# Tuning an antibody Fv against a DsrE/DsrF-like protein

The target was a DsrE/DsrF-like family protein from Thermodesulfobacteriales, possibly just one domain of it. The site was a mostly helical surface mixing charged and hydrophobic side chains.

Target: MALKLLLHVPDAARYKVALNMGINFLKTRKEGETLTARVLVNAQGITVLLEDDSQADEKRKLFMELGGEIYFCENAMKAFDVPKEKVPAGCFTVPAGIRALVEWQEEGFRYVRA

Starting Fv: VH: QVQLVQSGAEVKKPGASVKVSCKASGYTSTDYFMHWVRQAPGQGLEWMGTIYVEHGITNYAQKFQGRVSMTRDTSTSTVYMELSSLRYEDTAVYYCAREGFDIEEEEEDDLLGALEYWGQGTLVTVSS VL: QSVLTQPASVSGSPGQSITISCTGTSSDVGSIYLVSWYQQHPGKAPKLMIYETSERPSGVSSRFSGSKSGNTASLTISGLQAEDEADYYCFSILGLNMYVFGGGTKLTVL

Computed backbone of the complex, before any changes:
Amino acid sequence: MALKLLLHVPDAARYKVALNMGINFLKTRKEGETLTARVLVNAQGITVLLEDDSQADEKRKLFMELGGEIYFCENAMKAFDVPKEKVPAGCFTVPAGIRALVEWQEEGFRYVRA
Amino acid sequence: QVQLVQSGAEVKKPGASVKVSCKASGYTSTDYFMHWVRQAPGQGLEWMGTIYVEHGITNYAQKFQGRVSMTRDTSTSTVYMELSSLRYEDTAVYYCAREGFDIEEEEEDDLLGALEYWGQGTLVTVSS
Amino acid sequence: QSVLTQPASVSGSPGQSITISCTGTSSDVGSIYLVSWYQQHPGKAPKLMIYETSERPSGVSSRFSGSKSGNTASLTISGLQAEDEADYYCFSILGLNMYVFGGGTKLTVL
């Protein structure tokens, strides 16, 4: 059985909650299940990359350690003047977050706005 | 206010099994992890495993794999820990503890990975 | 033997500050995450003092603070009081749903 979770973070205030949701989802893995979790950050949510938040950093690292993936929208980074160097190691970018959201749902990801 | 009330003390012989209950009260969902933690006399806390109460998904410390079984009965808001093939060194106080997260409330300060609520403990004594 | 190492004991005088460390070993433990700290008085269940490495639950004195540097978490207690005399444990998740307590630290207030 495979479950695919897509957590959408368009608001920076919801970033840590999204990471909590992703962590808890991955913690529910049954033996023989494949769980996939992606976080997509866009719009005003992209400003988390400009924040110095050690709690968010720990949650991000744990989410990734459990197999989660985090994607930042490049168009949002440009709109909010976020340099690409602010993207943490092991995280990804996509050119247009809204397009990625649609494409991943076509791949079977279930959409949850955080 | 969540309260966790555990079953009473038990005296068992080596080789027997014990089943400790932990009943939750107060307003609670089933969307949480319950942990079991034990403490031998004069010793520290030892993590035994978790159960995700909603679906009964368990994860056990390797030391107890094969001897421990955690189950739940959501209709009575009760979680159980059964430890089999008891030995003298299993003499301990056994605690249930609820992981403190409540994602349904949309609060960002969930107590993720932290044991917010504790039962009063259940003494299990293994002696011949 | 815990893979999270704490000093066996620490002591301080009323009004002083003390720090209790909690270190993951590199041979048996990867990174530690979201460290929580528990206070336990004799004969009582543990009480959550710090969660998510540095956050205090409602009702816990601001004299208690948590931090982490590298793979070492720290609990700092300022303005020591007699009631702070207790055992203290760190607790961390280690990868896929595996958790561990530190070995515990007895705090004595002289």
């Amino acid at each position: 059985m495979a479950l695919k979770l897509l957590l959408h973070v368009p608001d920076a205030a919801r970033y840590k909650v999204a990471l909590n949701m992703g962590i808890n989802f991955l913690k529910t893995r049954k033996e023989g299940e494949t769980l996939t979790a992606r976080v997509l950050v866009n719009a005003q949510g992209i400003t988390v990359l400009l924040e110095d938040d050690s709690q968010a950093d720990e949650k991000r690292k744990l989410f990734m350690e459990l197999g989660g993936e985090i994607y930042f929208c490049e168009n949002a980074m440009k709109a909010f003047d976020v340099p690409k160097e602010k993207v943490p190691a092991g995280c990804f970018t996509v050119p247009a977050g809204i397009r990625a959201l649609v494409e991943w749902q076509e791949e079977g990801f279930r959409y949850v706005r955080a | 206010q969540v309260q966790l009330v555990q079953s009473g003390a038990e005296v068992k012989k080596p080789g027997a099994s014990v089943k400790v209950s932990c009943k939750a009260s107060g307003y609670t969902s089933t969307d949480y992890f319950m942990h079991w933690v034990r403490q031998a006399p004069g010793q520290g806390l030892e993590w035994m495993g978790t159960i995700y109460v909603e679906h009964g998904i368990t994860n056990y410390a390797q030391k107890f794999q094969g001897r421990v079984s955690m189950t739940r009965d959501t209709s009575t808001s009760t979680v159980y820990m059964e430890l089999s093939s008891l030995r003298y060194e299993d003499t301990a106080v056994y605690y249930c503890a609820r992981e403190g997260f409540d994602i349904e409330e949309e609060e960002e300060d969930d107590l993720l990975g932290a044991l917010e609520y504790w039962g009063q403990g259940t003494l299990v004594t293994v002696s011949s | 033997q815990s893979v999270l190492t704490q000093p066996a004991s620490v002591s301080g005088s009323p009004g002083q500050s003390i720090t209790i460390s909690c270190t993951g070993t590199s041979s048996d433990v990867g990174s530690i995450y979201l460290v929580s700290w528990y206070q336990q008085h004799p004969g009582k269940a543990p009480k959550l003092m710090i969660y998510e490495t540095s956050e205090r639950p409602s009702g816990v004195s601001s004299r208690f603070s948590g931090s982490k540097s590298g793979n070492t978490a720290s609990l700092t207690i300022s303005g020591l009081q007699a009631e702070d005399e207790a055992d203290y444990y760190c607790f961390s998740i280690l990868g896929l749903n595996m958790y561990v307590f530190g070995g515990g630290t007895k705090l004595t207030v002289l």

All structures and outcomes here were computed, and no experiment supports them. Numbering runs sequentially along each chain. Antibody residues are marked heavy or light, and each round was compared with the incumbent, the best design up to then.

## Heavy CDR-H3 and the target's Asn20 helix

Round 1 put glutamate in place of heavy Phe101, serine in place of heavy Asp110 and arginine in place of light Met98. Phe101 had packed on target Asn24, Asp110 had grazed Asn20, and Met98 had no lasting contact. Predicted affinity held level. Glu101 lost the packing, suggesting that it was dispensable.

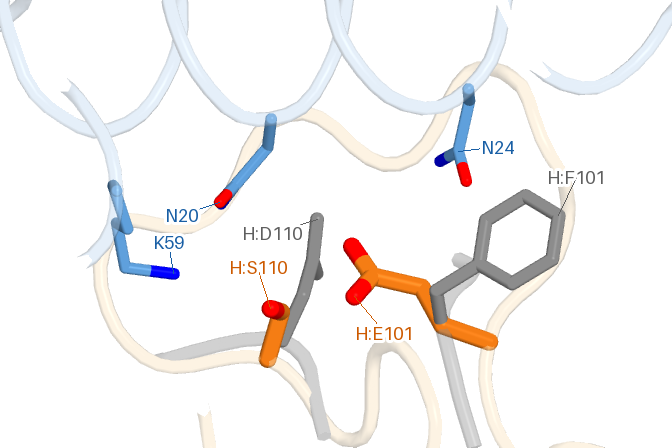
Serine in place of heavy Asp110 and glutamate in place of heavy Phe101 near target Asn20, Asn24 and Lys59, with old side chains gray, new ones orange and the target blue. Here and below, any dashes link polar atoms that lie close in one sampled model; a bond that most other predictions lack is treated as absent in the text.

Round 2 again tried serine in place of heavy Asp110, beside target Asn20, with alanine in place of heavy Glu54 and phenylalanine in place of heavy Leu111, both out of contact. The design ranked better and became the incumbent. Ser110 hydrogen-bonded to Asn20, as suits a hydroxyl facing an amide. Serine had brought no gain in round 1, however, so the other mutations may have contributed indirectly.

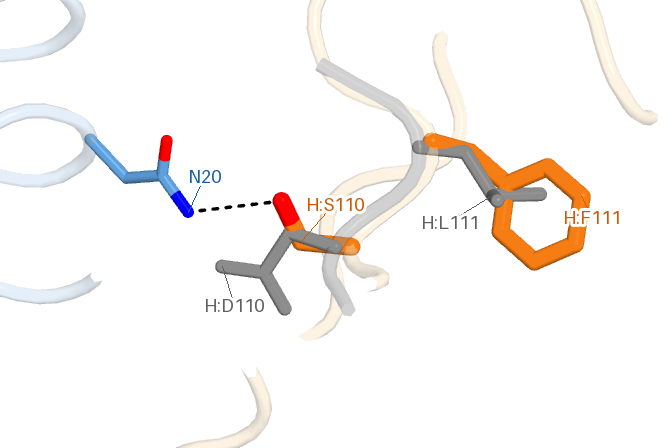
Serine in place of heavy Asp110 and phenylalanine in place of heavy Leu111, with target Asn20.

Round 3 placed isoleucine in place of heavy Leu112, which packed on target Asn20 and Ile23. Away from steady contact, it added arginine in place of heavy His55 and glutamate in place of heavy Ile103. The set was predicted to be tolerated, with no gain. Ile112, similarly hydrophobic, kept the packing, while heavy Glu106 lost its salt bridge to target Arg14 at no evident cost.

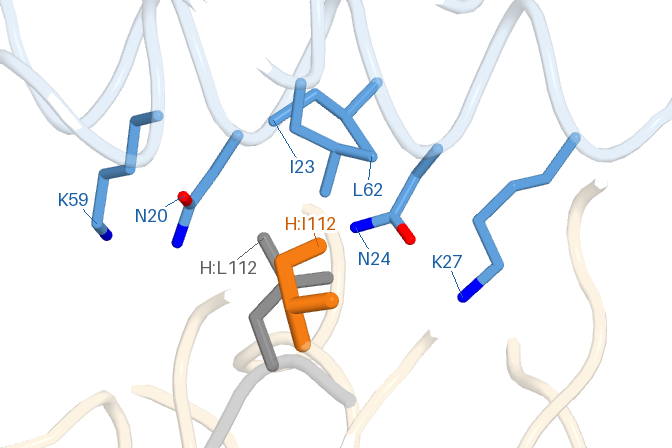
Isoleucine in place of heavy Leu112, around target Asn20 and Ile23.

## Light-chain contacts along both helices

Round 4 combined methionine in place of heavy Leu112, phenylalanine in place of light Glu52 and proline in place of light Tyr99. Besides Leu112's packing, this involved Glu52's bonds to target Gln55 and Lys59, and Tyr99's hydrogen bond to Lys27. Predicted affinity decreased sharply, and no reliable complex emerged. Neither light-chain replacement could make those polar bonds, a plausible but unisolated cause.

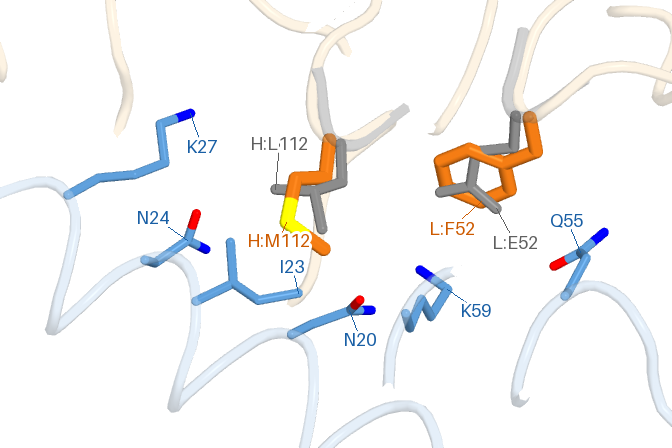
Methionine in place of heavy Leu112 and phenylalanine in place of light Glu52, with target Ile23, Gln55 and Lys59.

Round 5 used isoleucine in place of light Thr53, which hydrogen-bonded to and packed on target Glu58. It also had tyrosine in place of light Ser31 and arginine in place of heavy His55, neither previously in contact. The ranking barely moved. Tyr31 bonded to target Glu58 and Lys61, but Ile53 kept only the packing and Arg55 neared the like-charged target Lys30, so the effects perhaps cancelled.

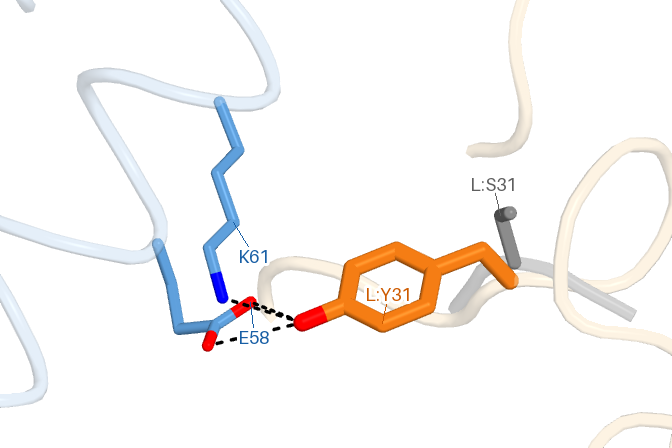
Tyrosine in place of light Ser31, beside target Glu58 and Lys61.

## The patch around target Ile23 and Leu62

In round 6 came glycine in place of heavy Phe101, valine in place of heavy Leu112 and leucine in place of light Ile93. These had packed on target Asn20 and Asn24, Asn20 and Ile23, and Leu62, respectively. Affinity was expected to stay similar. Val112 and Leu93 preserved their packing, and the ring at heavy 101 again seemed optional.

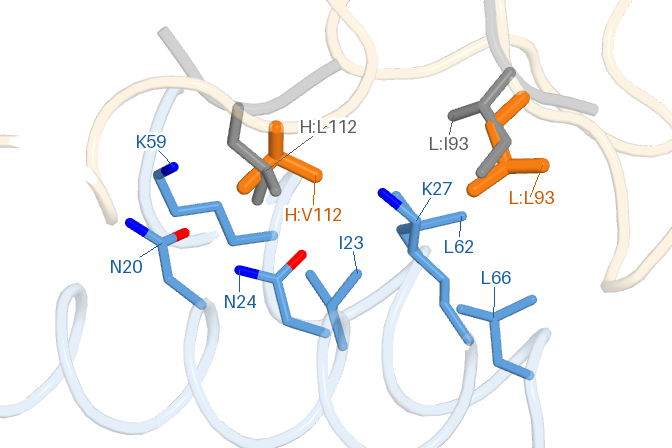
Valine in place of heavy Leu112 and leucine in place of light Ile93, around target Ile23 and Leu62.

Round 7 tested histidine in place of heavy Ser110, the hydrogen-bond partner of target Asn20. With it came isoleucine in place of heavy Leu112 and leucine in place of light Ile93, at the same packing sites. It ranked level with the incumbent. His110 only brushed the target, so the serine's bond was apparently not essential.

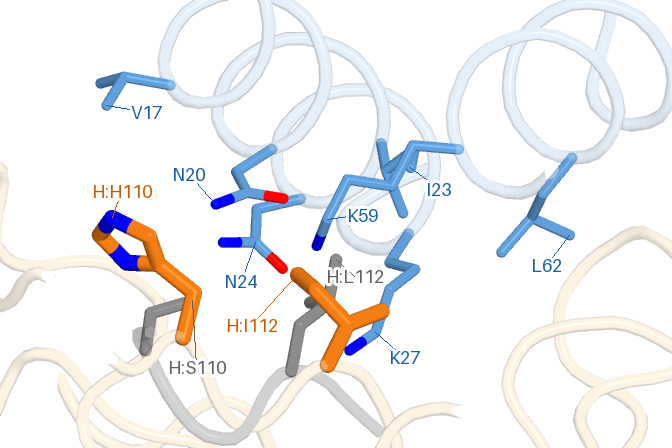
Isoleucine in place of heavy Leu112 and histidine in place of heavy Ser110, near target Asn20 and Ile23.

## CDR1 aromatics and neighbouring loops

Round 8 introduced serine in place of heavy Phe33, which lay against target Lys27. It added proline in place of both heavy Asp109, which skimmed Gln55, and heavy Leu112, on Asn20 and Ile23. The result was expected to be a much weaker binder. The pose shifted: Ser33 lost contact, Pro109's backbone bonded to target Asn24, and Pro112 moved onto Leu62. Losing the ring against lysine's hydrocarbon stem, or stiffening the loop, could have been responsible.

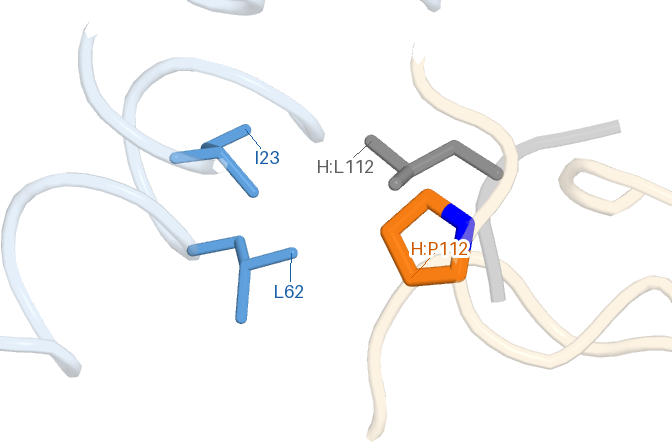
Proline in place of heavy Leu112 near target Ile23 and Leu62, with the old binder laid onto the new pose.

Round 9 brought tyrosine in place of heavy Phe33, aspartate in place of heavy Glu106 and leucine in place of light Tyr33. The originals had met target Lys27, Arg14, and Lys61 and Leu62, respectively. This was predicted to be very damaging. The shorter Asp106 lost its salt bridge, while both position 33 replacements still packed. Since that bridge had also vanished in round 3, the contacts did not fully explain the drop.

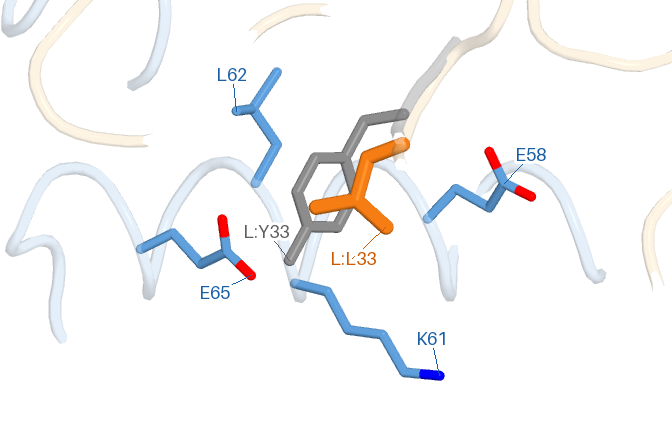
Leucine in place of light Tyr33, with target Glu58, Lys61, Leu62 and Glu65.

## Light-chain packing and the interface rim

Round 10 joined isoleucine in place of light Thr53, on target Glu58, with leucine in place of light Ile93, on Leu62, and alanine in place of the non-contacting light Pro57. Predicted affinity increased, making this the incumbent. Ile53 still packed on Glu58, Leu93 reached Lys27 as well as Leu62, and light Tyr33 gained a hydrogen bond to target Glu65. A closer fit may have helped, although Ile53 and Leu93 had each appeared before without a gain.

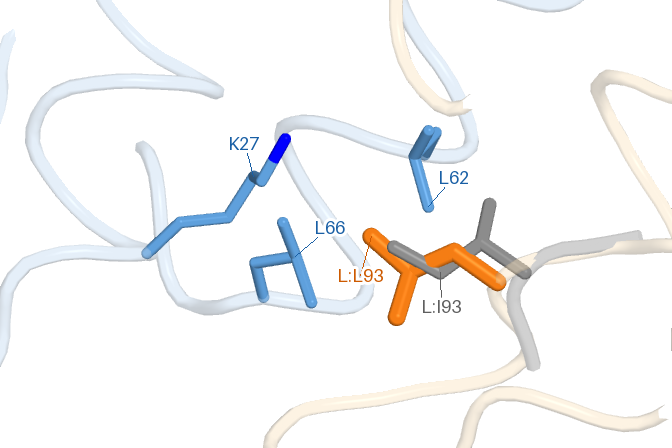
Leucine in place of light Ile93, among target Lys27, Leu62 and Leu66.

Round 11 revisited isoleucine in place of heavy Leu112, on target Asn20 and Ile23, adding tyrosine in place of light Ser31 and leucine in place of light Met98, both clear of the target. No change in affinity was predicted. Ile112 packed as before and Tyr31 bonded to target Glu58, but light Tyr33's bond to Glu65 disappeared, possibly offsetting it.

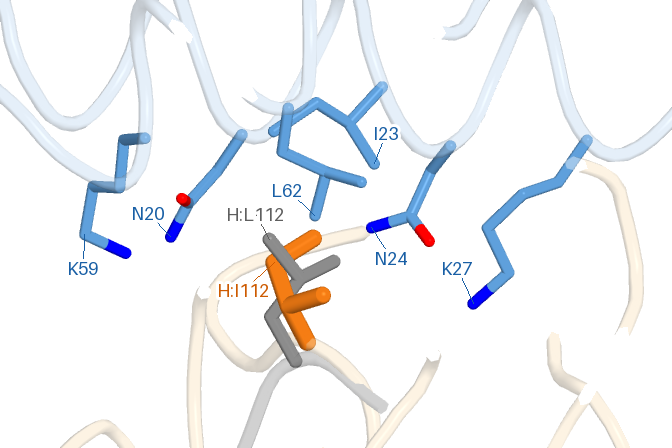
Isoleucine in place of heavy Leu112, with target Asn20, Ile23 and their neighbours.

Round 12 had threonine in place of heavy Ile57, proline in place of heavy Leu112 and alanine in place of light Leu94. Ile57 had rested on target Thr28 and Lys30, Leu112 on Asn20 and Ile23, and Leu94 faintly on Glu65. The mutations were predicted to be tolerated, though not advantageous. Thr57 and Ala94 made little or no contact, while Pro112 kept the packing, suggesting that this proline alone had not caused round 8's drop.

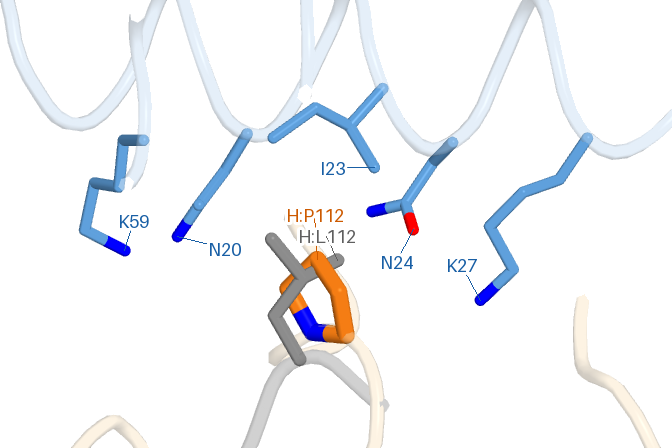
Proline in place of heavy Leu112, facing target Asn20 and Ile23.

Round 13 set tryptophan in place of heavy Phe101, glutamate in place of light Asp28 and alanine in place of light Leu34. Phe101 had covered target Asn20 and Asn24, Asp28 had grazed Glu65, and Leu34 had packed on Lys59 and Leu62. The design ranked far worse, and none of the replacements held a contact. Given the earlier tolerance at heavy 101, losing Leu34's hydrophobic packing was the likelier cause, though tryptophan's bulk could have mattered.

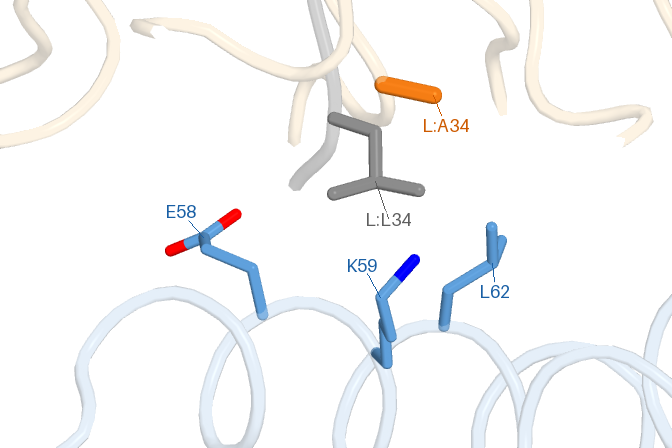
Alanine in place of light Leu34, near target Glu58, Lys59 and Leu62.

Round 14 featured threonine in place of heavy Tyr52, aspartate in place of heavy Glu106 and tyrosine in place of light Ile53. Their partners had been target Thr28, Arg14 and Glu58, respectively. These were expected to reduce affinity greatly. Asp106 kept the salt bridge and Tyr53 hydrogen-bonded to Glu58, but Thr52 lost contact and light Leu34 left Lys59. Lost packing may have outweighed the polar bonds.

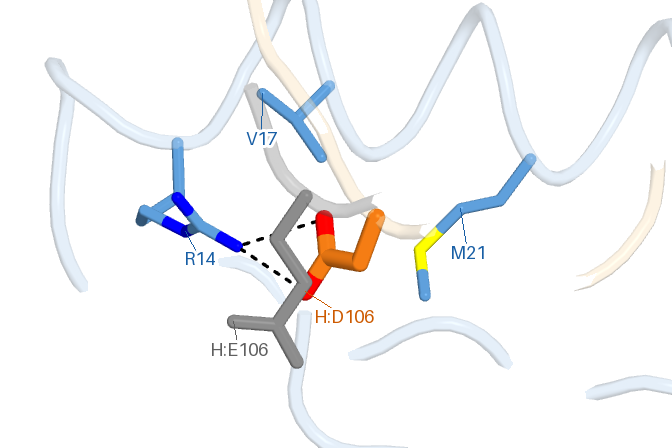
Aspartate in place of heavy Glu106, with target Arg14, Val17 and Met21.

## The interface as a whole

The best design came from round 10 and ranked far better than the start, with a confidently modelled interface. It carried heavy Ala54, Ser110 and Phe111, and light Ile53, Ala57 and Leu93.

Final Fv: VH: QVQLVQSGAEVKKPGASVKVSCKASGYTSTDYFMHWVRQAPGQGLEWMGTIYVAHGITNYAQKFQGRVSMTRDTSTSTVYMELSSLRYEDTAVYYCAREGFDIEEEEEDSFLGALEYWGQGTLVTVSS VL: QSVLTQPASVSGSPGQSITISCTGTSSDVGSIYLVSWYQQHPGKAPKLMIYEISERASGVSSRFSGSKSGNTASLTISGLQAEDEADYYCFSLLGLNMYVFGGGTKLTVL

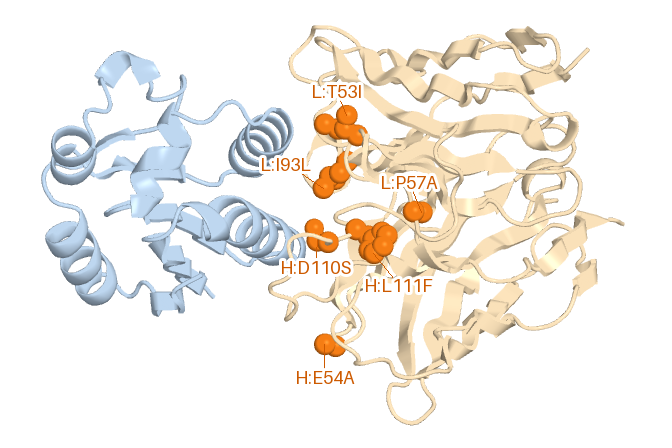
The final complex, with the target pale blue, the binder pale orange and side chains differing from the start as orange spheres.

The predictions favor surrounding target Lys27 with heavy Phe33's ring and heavy Glu99's charge, and keeping heavy Tyr52 against Thr28. Around target Leu62, they favor light Tyr33 and leucines at light 34 and 93. Acidic light Glu52 complements target Lys59, and basic light Lys68 complements Glu58. Heavy 112 accepts several nonpolar side chains against Asn20 and Ile23.

Since mutations always came in groups, individual blame remains uncertain. Still, the predictions argue against replacing heavy Phe33, shrinking heavy Tyr52 or light Tyr33 and Leu34, shortening heavy Glu106, or stripping the polar groups from light Glu52 and Tyr99.